Designing a minibinder against endodeoxyribonuclease RusA

The site on endodeoxyribonuclease RusA poses a problem of mixed chemistry. Aromatic and aliphatic side chains from a helix and a neighbouring loop sit among charges of both signs, so a binder has to cover nonpolar surface while accommodating the polar groups around it. The binder here is a helical protein of 83 residues. All structures and binding effects below are computed, and it would take experiments to confirm them.

Target sequence: MITVDLPFRLPGANEYTNACRRNRFAGGKVKSDYTQAVALYFRGLPPVTEPVKIRFIWHERTRRRDKDNVAFGKKFILDGMQSAGFLPNDNNRWVVGFEDCFVYDGRDGVEIEIIEKMEE

Starting binder: NELEELLEKLEKAGDDDDDDDYVEEYVEVLNKYPLFRVMFEASLKENGASAESFASLSSSRRRAILLTAAAHAVREERRLASQ

Computed backbone of the complex, before any changes:
């Protein structure tokens, strides 16, 4: 099991949608900035060689954002993992499932647990 | 590195009350350091500001926002480099 801790808040679904509606470049900038930042946390890790389950532990300051809005941040995490070369692809061959947990402990962040699935 | 140099300038500026020249350097540093960019967005949000409103804030508010973001980004880059 590999564990990575991102000590920053990821954009939610509403924030990303609003950036895209603002102008054609703002959405791309949000995606690029967060993809690059996430990738730094996966660079240097040995790439996975088996299909994985990914567990997300979302740390939020308040309950204001709905859980699906918060969990949209997976988009940037999966993009960053691929950009870093850690995860070959985010298709069904490589990603067997997700788990989402939410912790309301006054900090922004997300803990990411990568669990390689052994063949049966 | 340029981010650490900016942080040092931001820390020293609190003694003087003077101009924002170090604050204007921040754009070039943002362009080079992804963690600084995301920490800057977080610091803006915590202070009720946006990238669009940042330039119109007081010098002391701009410095505080940048200092918080730069300090976080430097700490994380040092931590990642030591792994």
């Amino acid at each position: 099991m590999i564990t990575v801790d991102l000590p920053f808040r990821l954009p939610g679904a509403n924030e990303y949608t609003n950036a895209c509606r603002r102008n054609r470049f703002a959405g791309g900038k949000v995606k690029s900035d967060y993809t690059q930042a996430v990738a730094l946390y996966f660079r240097g890790l040995p790439p996975v060689t088996e299909p994985v389950k990914i567990r997300f532990i979302w740390h939020e300051r308040t309950r204001r954002r709905d859980k699906d809005n918060v969990a949209f941040g997976k988009k940037f995490i999966l993009d960053g993992m691929q950009s870093a070369g850690f995860l070959p692809n985010d298709n069904n061959r490589w990603v067997v499932g997700f788990e989402d947990c939410f912790v309301y402990d006054g900090r922004d962040g997300v803990e990411i647990e990568i669990i390689e699935k052994m063949e049966e | 590195n340029e981010l650490e140099e900016l942080l040092e300038k931001l820390e020293k500026a609190g003694d003087d009350d003077d101009d924002d020249d170090y604050v204007e350097e921040y754009v070039e540093v943002l362009n080079k350091y992804p963690l600084f960019r995301v920490m800057f967005e977080a610091s803006l949000k915590e202070n009720g500001a946006s990238a669009e409103s940042f330039a119109s804030l007081s010098s002391s508010r701009r410095r505080a926002i940048l200092l918080t973001a730069a300090a976080h980004a430097v700490r994380e880059e040092r931590r990642l480099a030591s792994q």

In the starting model, binder helix 3 lays P34, L35, V38 and M39 against a target patch made of F8, Y34, Q36, A37, L40 and Y41. On the same helix, R37, K45 and E46 lie near target D33, R9 and R61, respectively. Binder helix 5 adds E76 and L80, which meet target P7, L40 and Y41. Every change is in the binder, and each mutant is compared with the reference, meaning the best design so far.

1. The predicted outcome of V38A is a large loss of binding. In the reference, this helix 3 valine rests against target F8, Y34 and A37, whereas the mutant cannot be placed reliably on the target. Alanine lacks two of valine's methyl groups, so I infer that it leaves a gap within the nonpolar contact.

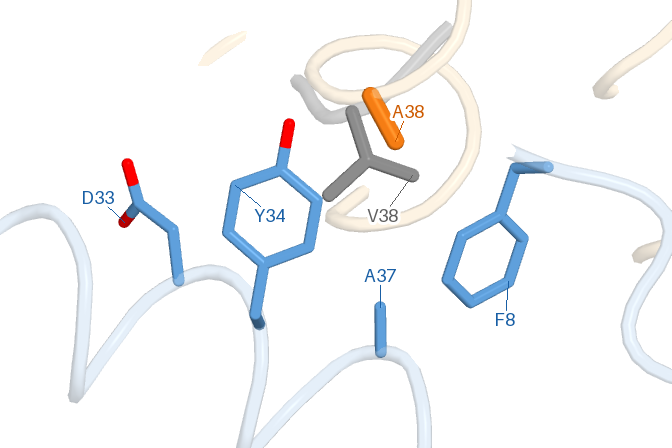
V38A overlaid on the reference pose near target F8, D33, Y34 and A37, with the old side chain gray, the new one orange and target residues blue. Only one of the repeated predictions is pictured each time, with dashes for its possible hydrogen bonds; some don't hold up in repeat predictions, and the text doesn't count them.

2. The K45E substitution reduces predicted affinity. The helix 3 lysine sits near target R9, another positive charge, and glutamate turns that pairing into a salt bridge. However, it also puts a negative charge beside target E15, and binder P34 loses touch with target A37. With both signs nearby, reversing the charge may just exchange one repulsion for another.

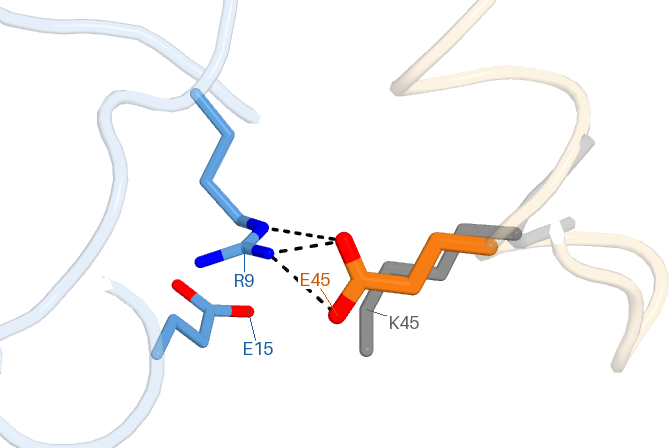
K45E with target R9 and E15.

3. Here's my read on the prediction for K45F: probably a loss in affinity. Phenylalanine removes the like-charge pairing and lies against target R9, but two contacts disappear elsewhere, binder P34 with target A37 and binder L80 with target L40. The ring may shift how the binder sits, at a greater cost than its new contact repays.

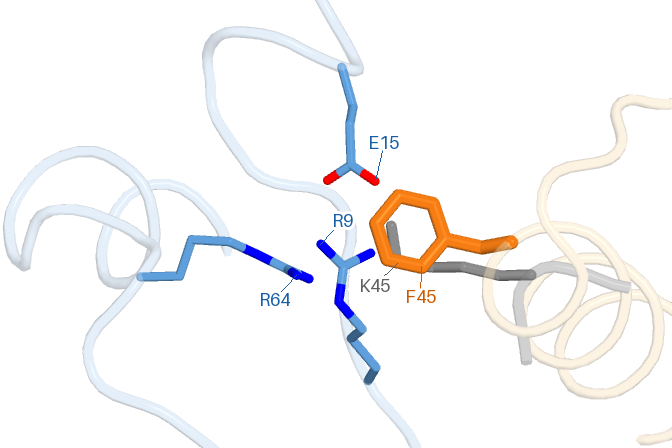
K45F with target R9, E15 and R64.

4. V38W probably impairs binding, and the computed effect is large. Valine's fit against target F8, Y34 and A37 gives way to a complex with no dependable geometry. Tryptophan offers plenty of nonpolar surface, but its double ring is likely too big for this space.

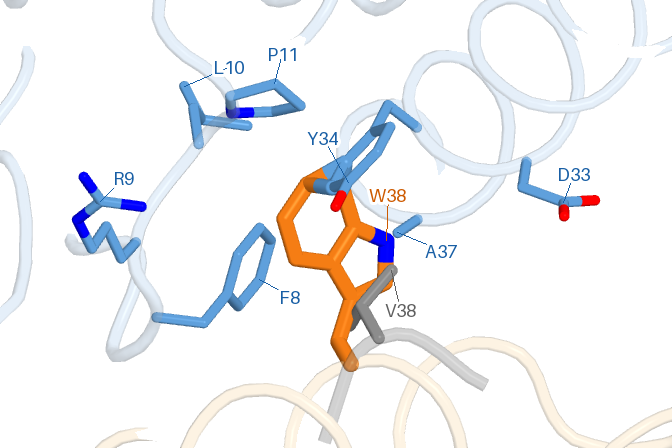
V38W with surrounding target residues, including F8, P11, Y34 and A37.

5. Predicted binding after R37E, E46L and L80I: sharply reduced. In the reference, binder R37 forms a salt bridge with target D33 and a hydrogen bond with Q36, binder E46 pairs with target R61, and binder L80 touches target L40 and Y41. The mutant has no trustworthy bound arrangement. An acid facing target D33 is a reasonable suspect, but the three changes cannot be separated.

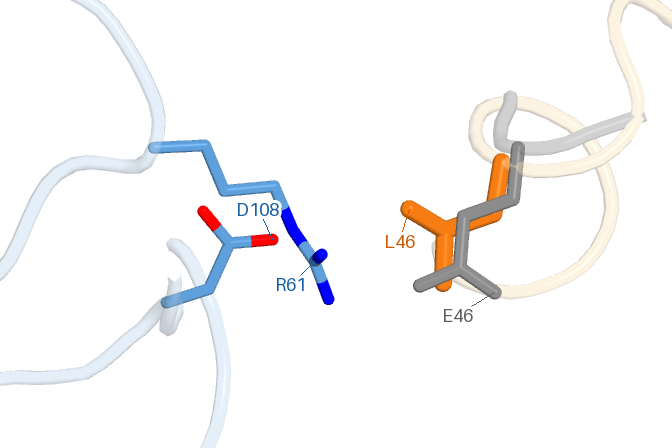
E46L overlaid on the reference pose, with target R61 and D108.

6. Incorporating V38L is expected to reduce affinity greatly. Leucine is only one carbon larger than valine, yet the model no longer settles on a way to dock against target F8, Y34 and A37. Since alanine and tryptophan also fare badly, the position seems to need a particular size and shape, perhaps including valine's branch close to the backbone.

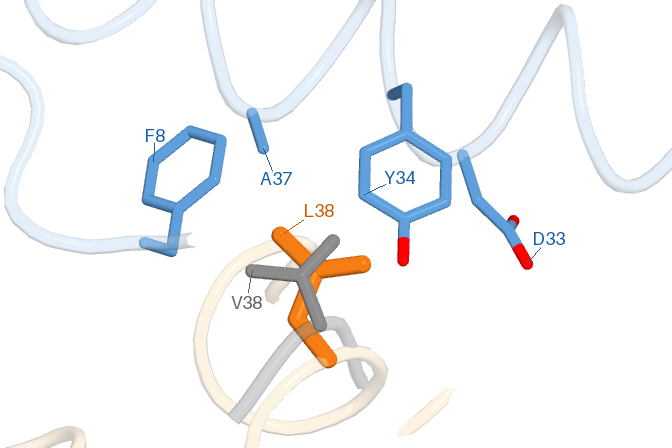
V38L with target F8, D33, Y34 and A37.

7. The computed outcome of E76K is a large loss of binding. This helix 5 glutamate lies against target P7 and hydrogen bonds to target Y41, and with lysine the binder's placement becomes uncertain. A carboxylate can accept a hydrogen bond from a tyrosine hydroxyl, which charged lysine cannot, and that may account for the loss.

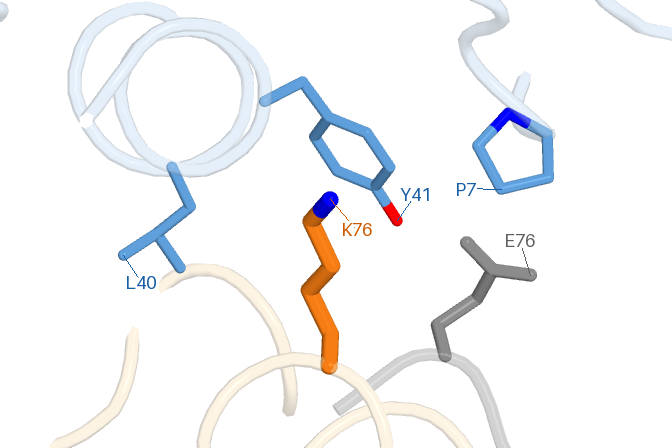
E76K with target P7, L40 and Y41.

8. The E46K substitution is roughly neutral for predicted affinity. A salt bridge from helix 3 to target R61 becomes a meeting of two positive charges, while binder M39 loses contact with target F8 and binder L80 with target L40. All of that looks unfavorable, so the contacts don't explain the result. The starting design remains the reference.

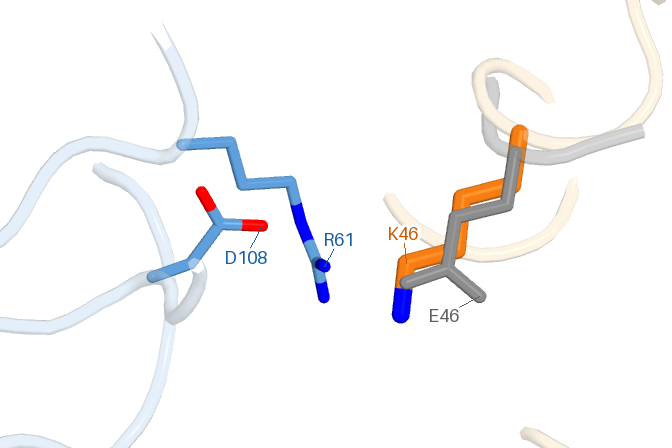
E46K with target R61 and D108.

9. My read on E52D, R79L and L80Q together: a large predicted loss in affinity. Binder E52, on helix 4, only grazes target R22, and binder R79, on helix 5, only brushes target D5 and Y41. Binder L80 has a more substantial contact with target L40 and Y41, so making it polar could be the costly step. That is a guess, because the changes come together and yield no reliable complex to inspect.

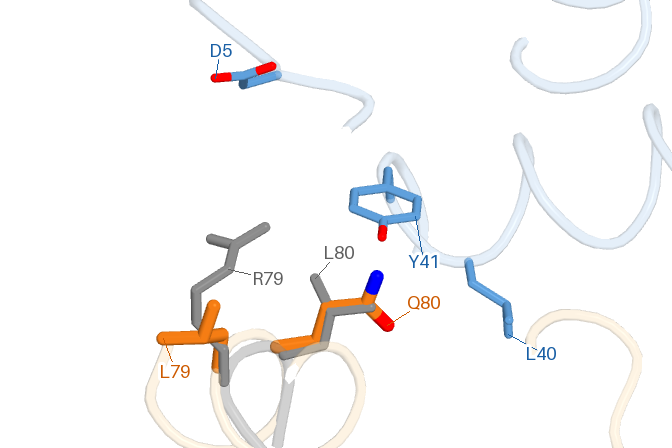
L80Q and R79L overlaid on the reference pose, with target D5, L40 and Y41.

10. E46D probably improves binding, going by the model. Aspartate keeps the salt bridge to target R61 with a side chain one methylene shorter. It may give up less flexibility on pairing, but the contacts don't reveal the cause, and the tolerance for lysine here argues that the bridge itself is not essential. This mutant becomes the reference, carrying E46D forward.

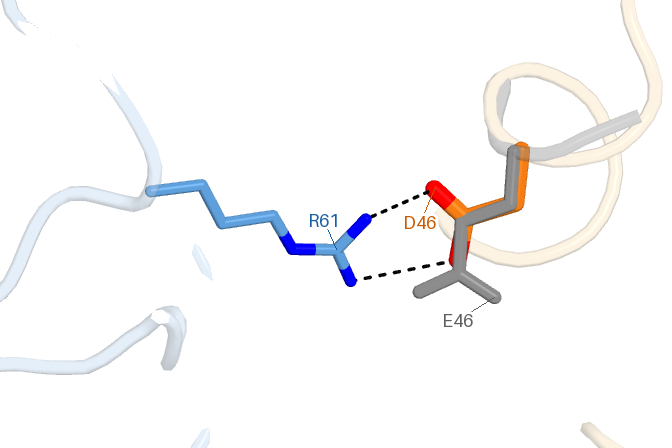
E46D with target R61.

11. Modelled binding after L35Q, D46E and E76I: greatly reduced. Binder L35, on helix 3, normally nestles against target F8, L40 and Y41, a setting poorly suited to a polar amide. Isoleucine at binder position 76 cannot keep the hydrogen bond to target Y41, and D46E undoes the previous gain. Any of these could contribute, and the mutant docks too uncertainly to say more.

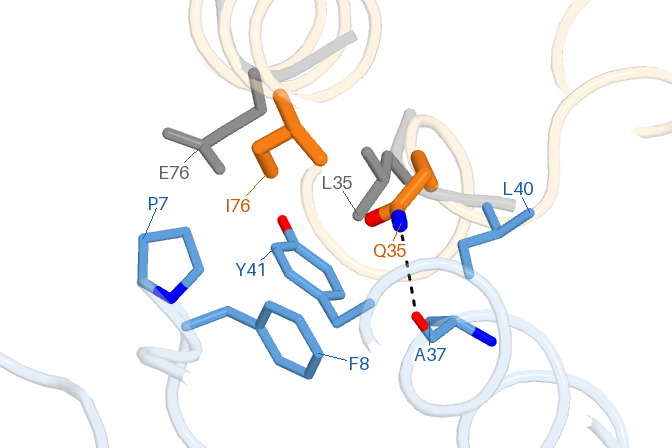
L35Q and E76I with target P7, F8, A37, L40 and Y41.

12. Incorporating R37K, H72K and R79I is predicted to reduce affinity. Binder K37 keeps the salt bridge to target D33, but lacks arginine's hydrogen bond to target Q36 and sits near the positive target K29. On helix 5, H72K gives up a contact with target P7, and R79I loses a marginal touch on target D5 and Y41. Keeping a charge need not preserve a residue's hydrogen bonds, although the loss cannot be pinned on R37K alone.

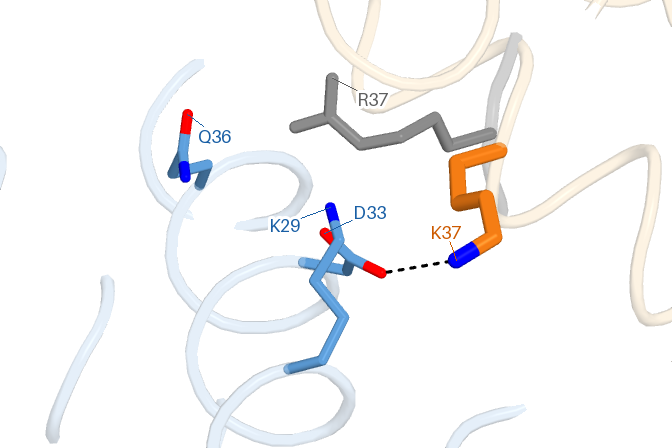
R37K with target K29, D33 and Q36.

13. The expected outcome of E41Y, H72K and S82A is no real change in binding. On helix 3, E41 hardly reaches target Y34, whereas tyrosine lies against target D33 and Y34 and hydrogen bonds to D33. H72K again loses target P7, and binder position 82, on helix 5, makes no lasting contact either way. Elsewhere, binder K45 comes to rest against target R9, and binder R37 approaches target K29. Gains and losses may be cancelling, and the reference stays as it is.

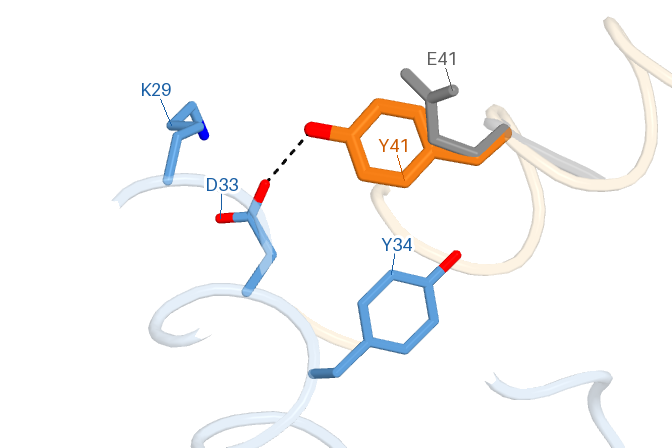
Binder E41Y with target K29, D33 and Y34.

14. The N31F substitution greatly reduces computed affinity. Neither side chain at this helix 2 position makes a steady contact with the target, so the effect appears indirect. Binder L35 loses its contact with target F8, while binder R37 nears target K29 and binder K45 meets target R9. The latter two shifts also occur in the neutral mutant 13, so I suspect the bulky ring disturbs the seating of L35.

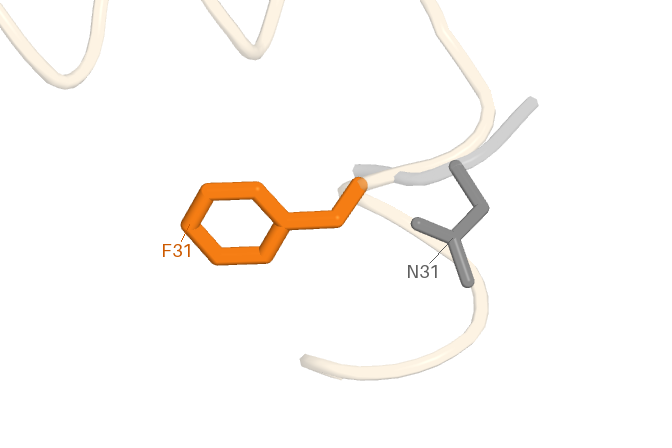
N31F, with no target residue near enough to draw.

15. Here's how I read L35F, D46T and L80D: probably a large loss in modelled affinity. Binder position 35 must now fit a rigid ring against target F8, L40 and Y41. Threonine cannot form the salt bridge to target R61, and aspartate puts a charge where leucine covers target Y41. No convincing complex emerges, so these remain three possible causes.

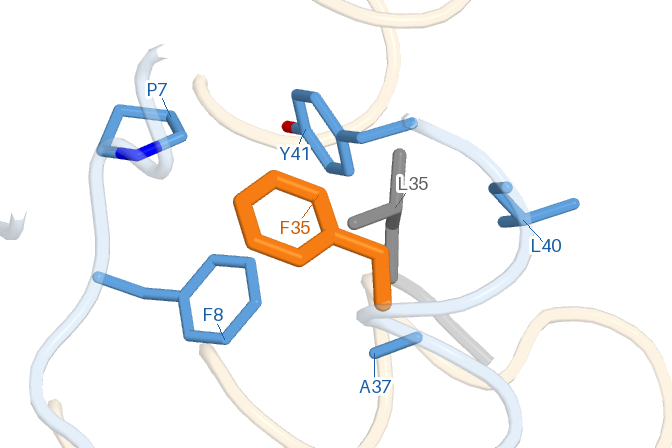
L35F overlaid on the reference pose, with target P7, F8, A37, L40 and Y41.

16. K45E, now made alongside D46, is predicted to impair binding. In this reference, binder K45 forms a salt bridge with target E15 while sitting near target R9. Glutamate reverses both relationships, pairing with R9 and facing the like charge of E15, and binder R37 moves close to target K29. The agreement with mutant 2 suggests that lysine is the better match for this pair of target charges.

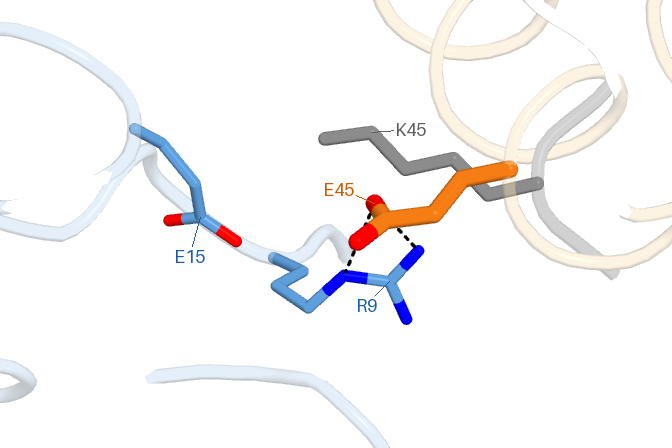
K45E in the D46 background, with target R9 and E15.

17. Predicted binding after E41Y, A42N and E52N: improved. Binder Y41 again lies against target D33 and Y34 and hydrogen bonds to D33. Next to it on helix 3, where alanine has no steady contact, N42 rests against target R9 and forms hydrogen bonds with it, including one to the target backbone. Binder position 52 has no lasting contact before or after. Binder D46 gains a salt bridge to target R9, and binder K45 no longer crowds that arginine, though like charges now meet at binder R37 and target K29, and at binder D46 and target D108. N42 is an attractive explanation, but no mutant isolates it. All three changes are kept.

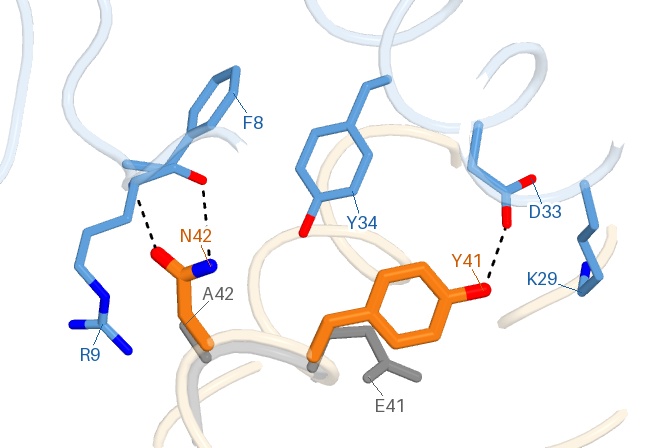
Binder E41Y and A42N with target F8, R9, K29, D33 and Y34.

The best design overall is mutant 17, which differs from the start by E41Y, A42N, E46D and E52N. Its predicted binding is far better than that of the starting binder, and its interface is modelled with confidence.

Final binder: NELEELLEKLEKAGDDDDDDDYVEEYVEVLNKYPLFRVMFYNSLKDNGASANSFASLSSSRRRAILLTAAAHAVREERRLASQ

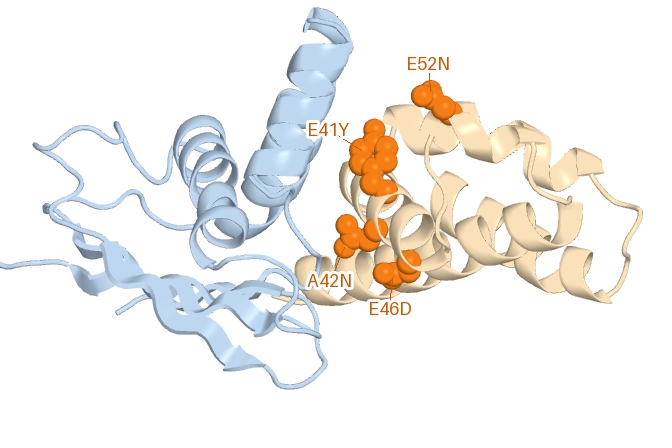
The whole final complex, with the target pale blue, the binder pale orange and the side chains that differ from the start as orange spheres.

For this target, the predictions favor a closely fitted nonpolar centre, with binder P34, L35 and V38 covering the patch around target F8, Y34, A37 and L40, and binder L80 resting on target Y41. The evidence is clearest for valine at position 38, where smaller and larger replacements all do much worse. The case for leucine at 35 and 80 is less direct, since both are only changed in combination.

Around that centre, they favor specific polar partners: binder E76 for target Y41, binder R37 for target D33 and Q36, binder K45 for target E15, and the short acid D46 for target R61 and R9. Tyrosine at binder position 41 and asparagine at 42 extend the hydrogen bonding as part of a favorable set, and binder H72 reaches the backbone of target P7. The predictions argue against resizing binder V38, reversing the charge of E76, or placing a bulky ring at position 31. They also discourage tailoring binder position 45 to target R9 alone, because target E15 lies within reach of the same side chain.